The target was an amidohydrolase from Mycobacteriaceae, possibly a single domain of the enzyme.

Target sequence: MTVGIGLAGVHVLRGRDEGDSFQQGYELGRRVVHLVEDGTSPQTACETMVWADQIGRGARYSRAEVQARTAGCLEAVSDVTER

Starting nanobody (VHH), numbered sequentially along the chain: DVQLVESGGGLVQAGGSLRLSCAASGFTVGSAIMYWGRQAPGKGREWVSGIGPGGSIIAYASSVKGRFTISRDNAKNTLYLQMNNLKPEDTALYYCVKVVNIRDALIYGPDAADYWGQGTQVTVSS

Predicted starting complex, target first:
Amino acid sequence: MTVGIGLAGVHVLRGRDEGDSFQQGYELGRRVVHLVEDGTSPQTACETMVWADQIGRGARYSRAEVQARTAGCLEAVSDVTER
Amino acid sequence: DVQLVESGGGLVQAGGSLRLSCAASGFTVGSAIMYWGRQAPGKGREWVSGIGPGGSIIAYASSVKGRFTISRDNAKNTLYLQMNNLKPEDTALYYCVKVVNIRDALIYGPDAADYWGQGTQVTVSS
């Protein structure tokens, strides 16, 4: 437990945990909506964005982390484009 | 068939610039997911910079961000890497890659590359 806090900042930060692969993928999904609107499939757009994030962070995500990040991204795209 | 031919490498002093080219055939560069990778002697392969379909997603490794710029010329079907303010740690064999299956690149990293050329050597002296 790295947190001993329930305040809005850390409470809000709990909802935005840096190790939360699904949530981090969700944040990426907001950035690819225009690519999807231009005709790229949501799956391809999200996988490309997760890949770009790996490059920028210098990270090698595990298979499970990739799947979770992609799922989060797809959820965000669905939330935005279904409106 | 997919072919990728890298050029533009060479010996350059620290602080210098080089522009790498990757001439592609067998597919359209503008619609492809592509990247530049590099491999220094005795080290593993690493991503340097990537570009998604239509150019709307561009990424740079933190070690090169602000110094390198990826681009492409669809009329010449060529991918470029402009490298400025080069450092000795940039010394490596540079290669371009067409990503066939983005999921494989995600899971296996730069070792999963299916199509690359011979590469072009960049050597940066102090």

However plausible they seem, the structures and binding effects described here were computed, not measured.

## Candidate 1: S31N/I102L

Next to the parent, which was the starting nanobody, the S31N/I102L variant was predicted to bind worse. CDR1 position 31 made no steady contact as either residue. In CDR3, I102 had packed against target E47, T48 and W51, whereas leucine no longer reached T48. Isoleucine's branching may have fitted better, although the mutations were not tested separately.

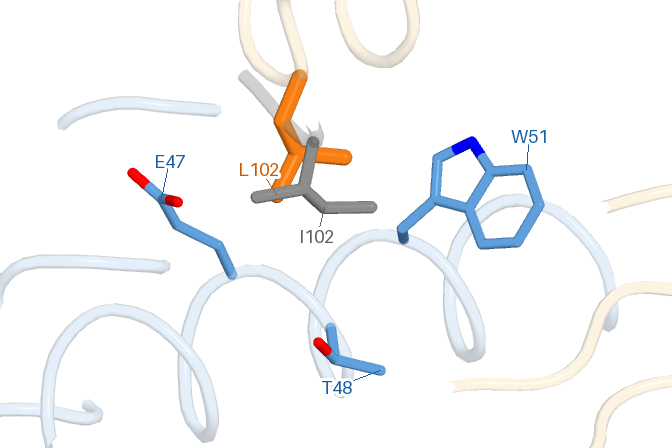
I102L with target E47, T48 and W51, showing the old side chain in gray, the new one in orange and target residues in blue. Only one of the repeated predictions is pictured each time, with dashes for its possible hydrogen bonds; the text goes by what most predictions agree on, which may be fewer bonds.

## Candidate 2: I51F/L106F

I51F/L106F yielded a far looser binder in the predictions. I51 in CDR2 had only grazed target W51, but L106 in CDR3 had packed against target E47, V50, W51 and V66 and made a backbone hydrogen bond to Q54. The variant could not be placed reliably on the target, and either phenylalanine might have been too bulky.

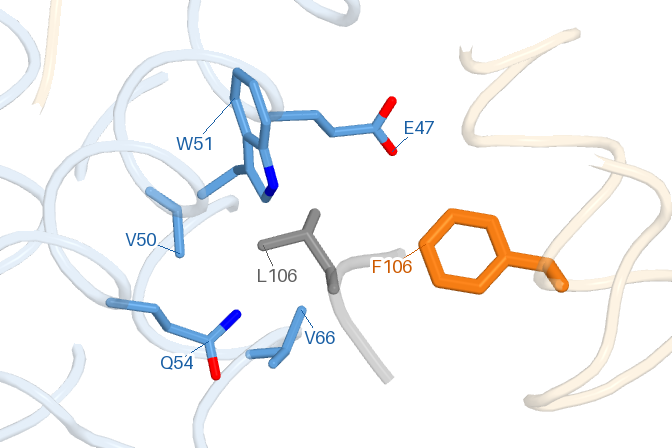
L106F, laid onto the parent's pose, with target E47, V50, W51, Q54 and V66.

## Candidate 3: I33R

For I33R, the computed binding was stronger than the parent's. In CDR1, isoleucine had simply packed against target W51. Arginine kept that contact while adding a salt bridge to target E47 and a hydrogen bond to T48, and binder V99 also settled against W51. Arginine probably suited this spot because its long stem could lie along the aromatic ring while its charged tip reached polar neighbors. This candidate became the parent.

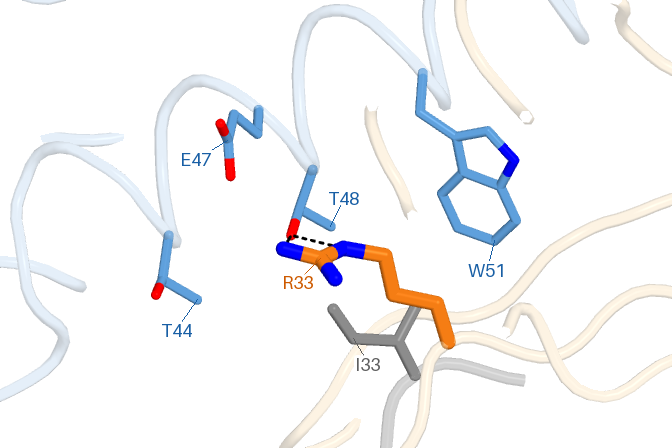
I33R with target T44, E47, T48 and W51.

## Candidate 4: D111Y

D111Y left the nanobody a much weaker predicted binder. D111 in CDR3 had formed a salt bridge with R60, in a target loop. A bulky, neutral tyrosine could not replace that charge pairing, which may be why no dependable binding mode emerged.

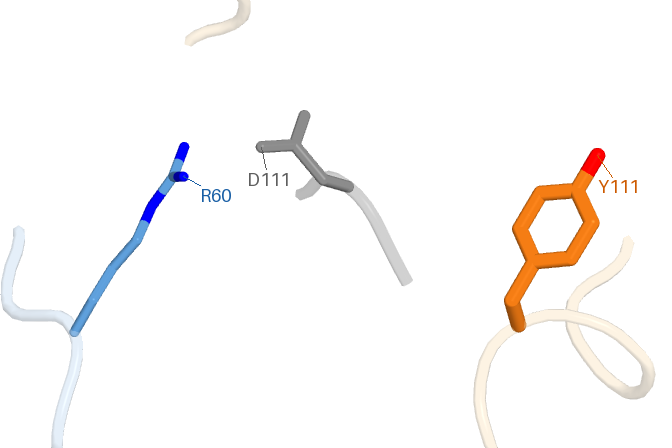
D111Y, laid onto the parent's pose, with target R60.

## Candidate 5: I57P

The I57P variant, set against the parent, was modelled as a far weaker binder. I57 in CDR2 had covered a largely nonpolar helical patch formed by target L35, T48 and M49. Proline has less reach and constrains the backbone, and either property could explain why its placement on the target was uncertain.

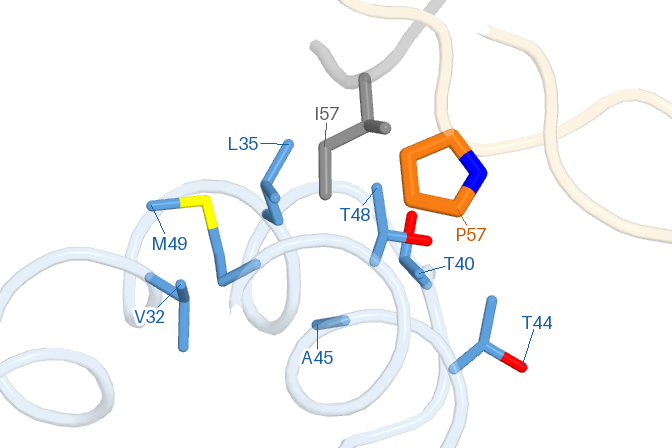
I57P with target V32, L35, T40, T44, A45, T48 and M49.

## Candidate 6: V99Y

For predicted binding, V99Y was harmful. Both residues at this CDR3 position packed against target W51. The variant even added packing between binder R33 and target E47, and a backbone hydrogen bond between binder R45 and target R60. These contacts did not explain the decline.

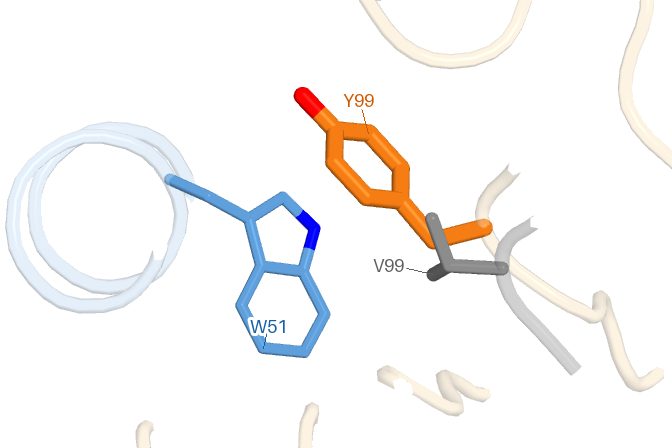
V99Y with target W51.

## Candidate 7: G50S

Compared with the parent, G50S was expected to bind far worse. G50 in CDR2 had lightly touched target W51 and I55, and the serine variant found no convincing pose. Glycine's lack of a side chain may have let these target residues approach closely, leaving no room even for serine.

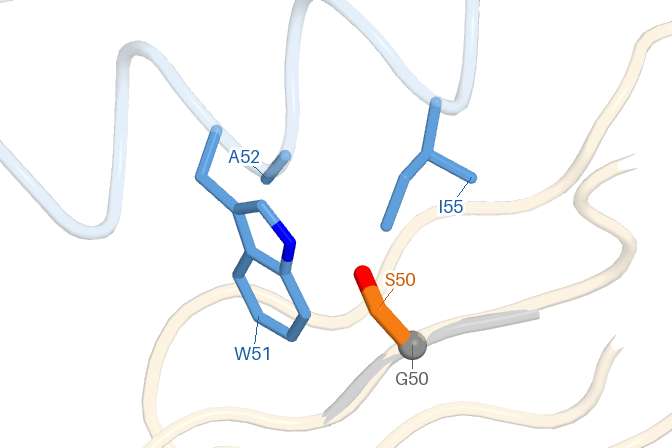
G50S, laid onto the parent's pose, with target W51, A52 and I55.

## Candidate 8: R33T/G50V

R33T/G50V produced a much looser modelled binder. Threonine still packed against target W51 but lost arginine's bonds to E47 and T48, and binder D111 lost its salt bridge to target R60. V50 packed against target W51 and I55, while binder A105 gained target W51 and binder L106 gained target E47. The added packing apparently could not offset the lost polar contacts or possible crowding at position 50.

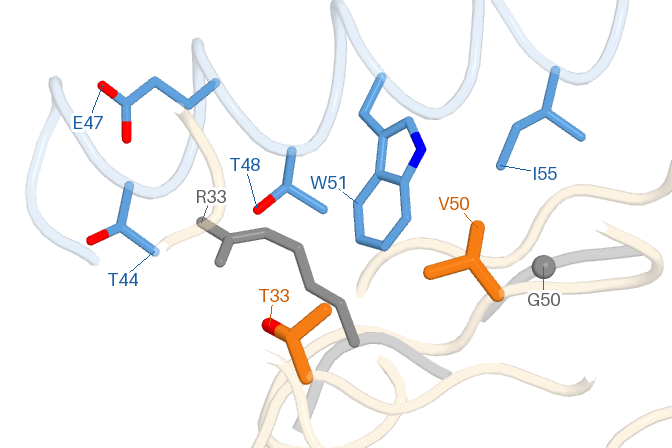
R33T/G50V with target T44, E47, T48, W51 and I55.

## Candidate 9: L106H

The computed binding of L106H was about on par with the parent's. Histidine made no steady contact, giving up leucine's packing against target V50, W51 and V66 and its backbone hydrogen bond to Q54. Binder D111 also lost target R60. However, binder D104 formed a salt bridge with target R63, and binder A105 packed against target S62. This different CDR3 arrangement may have compensated, but the mutation was not kept.

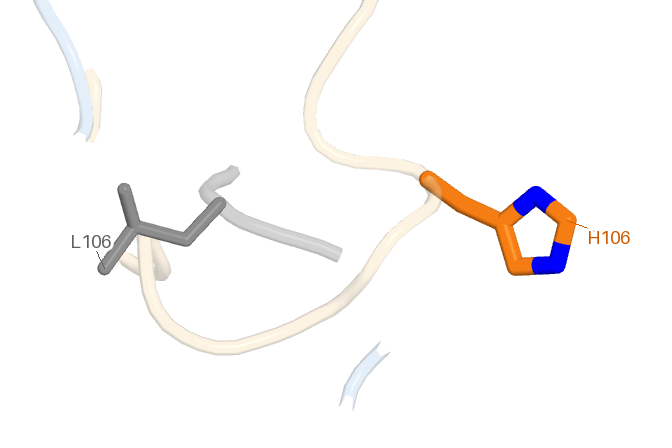
L106H, with the parent laid onto the new pose and no target residue close enough to draw.

## Candidate 10: I57F/I102Y

I57F/I102Y made the nanobody a far weaker binder in the model. I57 had rested on target L35, T48 and M49, and I102 on target E47 and W51. With aromatic rings at both positions, no reliable complex was predicted. Either ring may have overfilled a space suited to isoleucine.

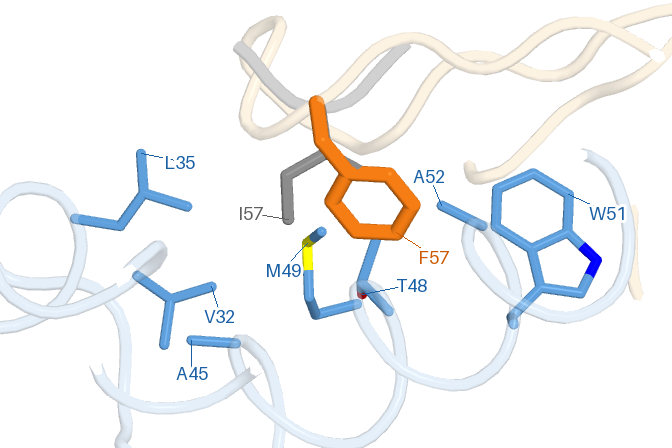
I57F, laid onto the parent's pose, with target V32, L35, A45, T48, M49, W51 and A52.

## Candidate 11: G50S/I102D

Set against the parent, G50S/I102D was a much weaker predicted binder, with no trustworthy pose. Aspartate replaced a nonpolar contact with target E47 and W51 and could have been repelled by E47. However, G50S alone had caused a similar decline, so the effect of I102D remained unknown.

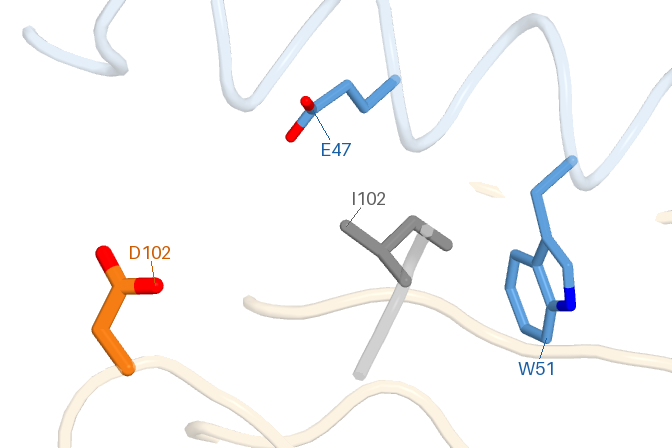
I102D, laid onto the parent's pose, with target E47 and W51.

## Candidate 12: G52Q/P110L

For computed binding, G52Q/P110L was severely harmful. G52 in CDR2 had brushed target T48 and W51, and P110 in CDR3 had packed against target R60. The variant's placement was uncertain. Glutamine might have crowded the target helix, or losing proline might have altered CDR3, and this candidate alone could not distinguish the two.

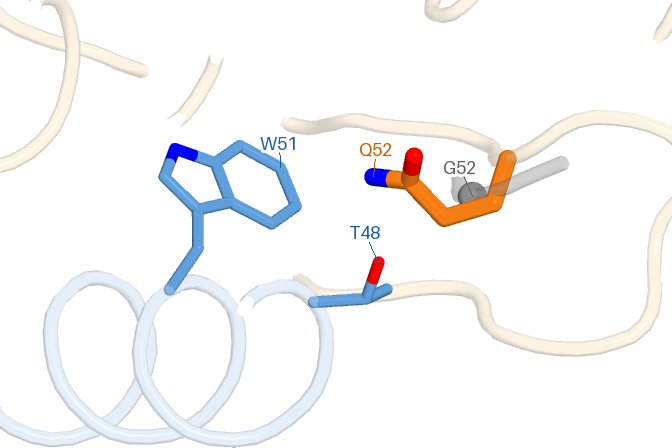
G52Q with target T48 and W51.

## Candidate 13: P110L

Next to the parent, P110L alone was predicted to bind better. Leucine gave up proline's packing against target R60 and made no steady contact itself. Elsewhere, binder S56 gained target L35 and binder L106 gained target E47, so the benefit may have come indirectly, through a small adjustment in fit. The result also implicated G52Q in the previous decline. P110L joined I33R in the parent.

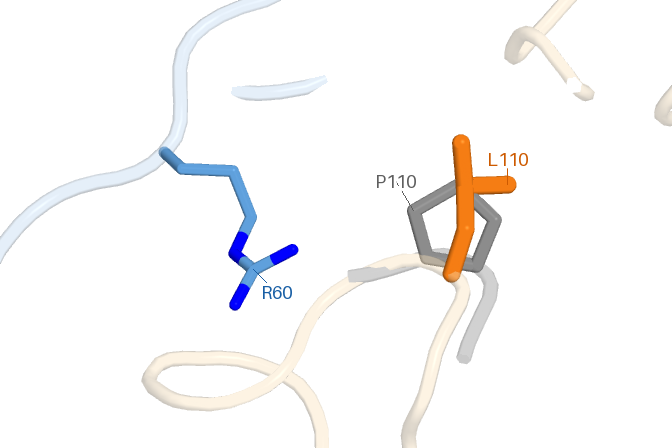
P110L with target R60.

## Candidate 14: L106W/I107Q

L106W/I107Q yielded a looser binder by prediction. W106 only grazed target R63, abandoning leucine's packing against E47, V50, W51 and V66 and its backbone hydrogen bond to Q54. Q107 lost isoleucine's packing against target R63, and binder D111 lost its salt bridge to target R60. This stretch of CDR3 seemed to have disengaged, without the replacement contacts seen with L106H.

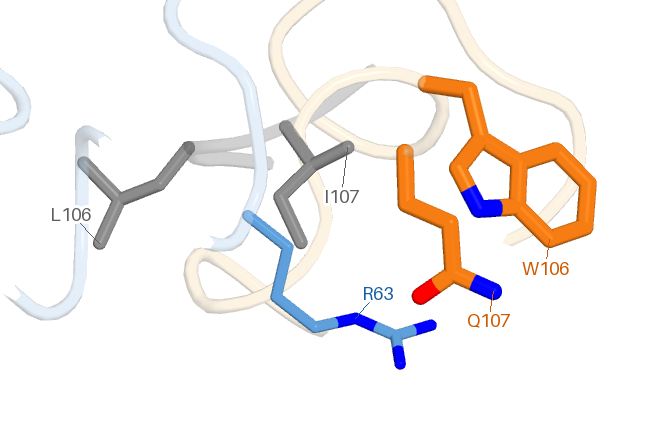
L106W/I107Q, with the parent laid onto the new pose, and target R63.

## Candidate 15: G50K

For G50K, modelled binding was far weaker than the parent's, and no credible pose was found. Lysine put a long, charged chain where glycine had just met the nonpolar target residues W51 and I55. As with serine, lack of space was a likely cause.

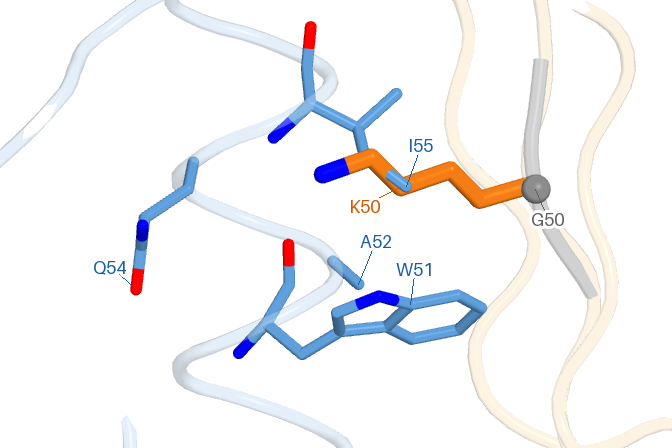
G50K, laid onto the parent's pose, with target W51, A52, Q54 and I55.

## Candidate 16: R103W/A113P

R103W/A113P left the nanobody a stronger predicted binder. In CDR3, R103 had formed a salt bridge with target E47. Tryptophan instead hydrogen-bonded to E47 and packed against E47, V66, Q67 and T70, as suits a broad ring bearing a hydrogen-bond donor. Binder R33 regained its salt bridge to E47, absent in the parent, while binder L106 lost its E47 contact. Position 113 made no steady contact before or after, though proline may have stiffened the loop. Neither mutation could be credited alone, and both entered the parent.

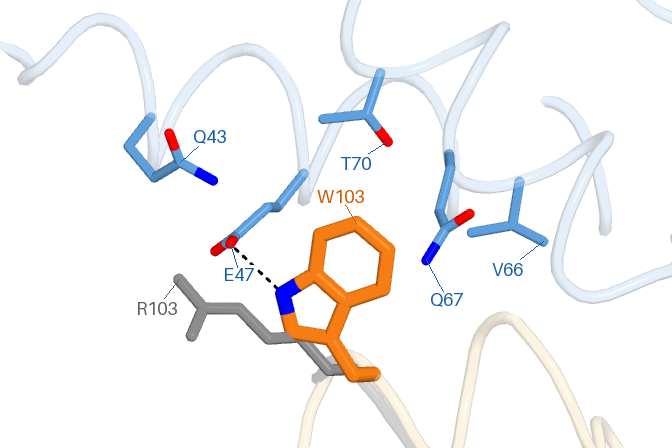
R103W with target Q43, E47, V66, Q67 and T70.

## Candidate 17: W103V

The W103V variant, set against the parent, was a roughly equivalent binder in the calculations. Valine only skimmed target E47, losing tryptophan's hydrogen bond and its packing against V66, Q67 and T70. The contacts did not explain this tolerance, which suggested that the previous gain had not depended on the tryptophan ring. The parent kept W103.

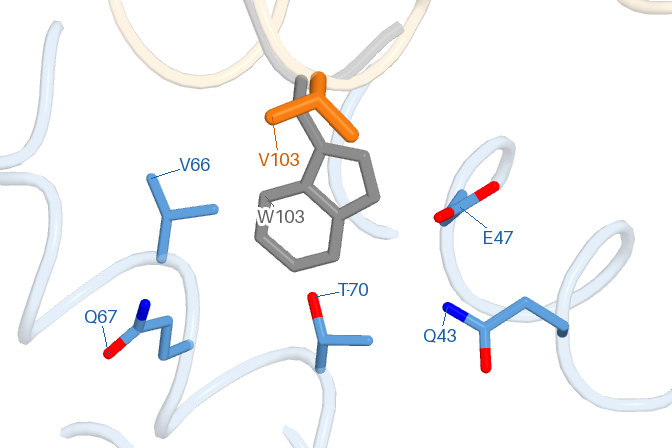
W103V with target Q43, E47, V66, Q67 and T70.

## Candidate 18: R33V/I57F

For expected binding, R33V/I57F was very harmful, leaving no dependable pose. Valine could not reproduce arginine's bonds to target E47 and T48, and phenylalanine again displaced isoleucine from target L35, T48 and M49. Either change could have been responsible.

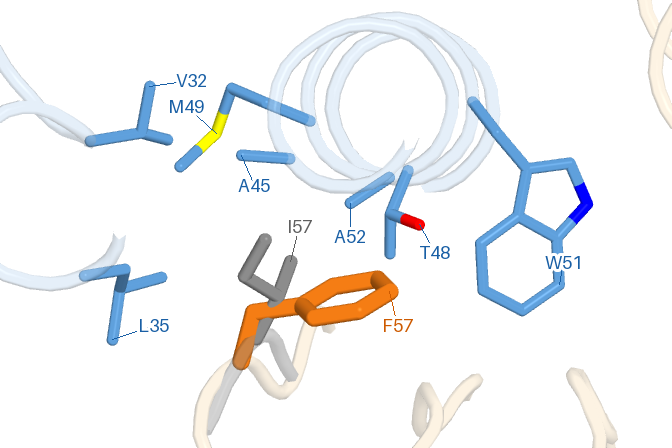
I57F, laid onto the parent's pose, with target V32, L35, A45, T48, M49, W51 and A52.

## Candidate 19: G50Q

Compared with the parent, G50Q was predicted to bind far worse and could not be positioned reliably. Small, long, neutral and charged replacements had now fared alike beside target W51 and I55, suggesting a need for glycine's minimal size or backbone freedom.

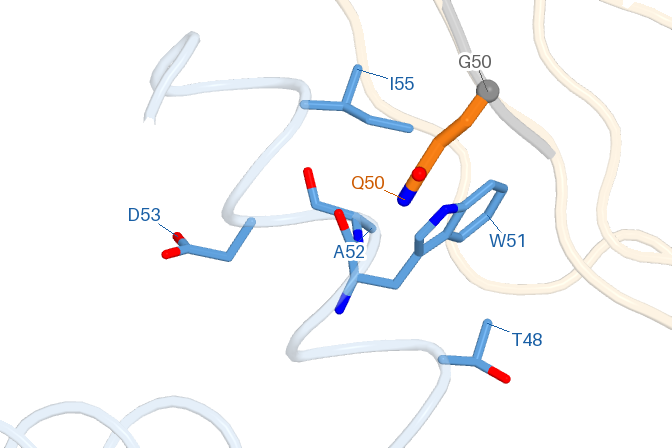
G50Q, laid onto the parent's pose, with target T48, W51, A52, D53 and I55.

## The resulting design

The best design was candidate 16, carrying I33R/R103W/P110L/A113P. It was predicted to bind far better than the starting nanobody, through a confidently modelled interface.

Final sequence: DVQLVESGGGLVQAGGSLRLSCAASGFTVGSARMYWGRQAPGKGREWVSGIGPGGSIIAYASSVKGRFTISRDNAKNTLYLQMNNLKPEDTALYYCVKVVNIWDALIYGLDAPDYWGQGTQVTVSS

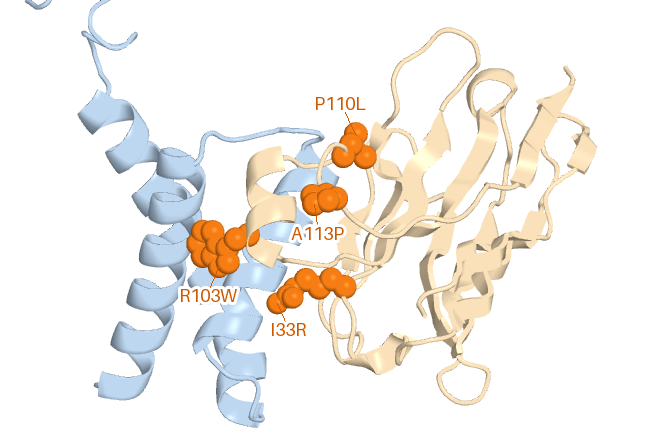
The final complex, with the target in pale blue, the binder in pale orange and side chains differing from the start as orange spheres.

The predictions favored a binder that surrounded target W51, here with R33, Y35, V99, I102 and L106. Arginine at binder position 33 added polar bonds to target E47 and T48, while acidic D111 paired with target R60. Isoleucine at binder position 57 covered target L35, T48 and M49, and binder W47 and A59 packed against target I55. Aliphatic residues suited binder positions 99, 102, 106 and 107, although 106 tolerated histidine. Position 103 accepted tryptophan or valine, and leucine was preferred to proline at 110.

The predictions disfavored replacing binder G50, and probably G52, both of which lay close to target W51. They also argued against proline at binder position 57, tyrosine at 99 or 111 and, from combined mutations only, aromatic rings at 57, 102 or 106 and short side chains at 33.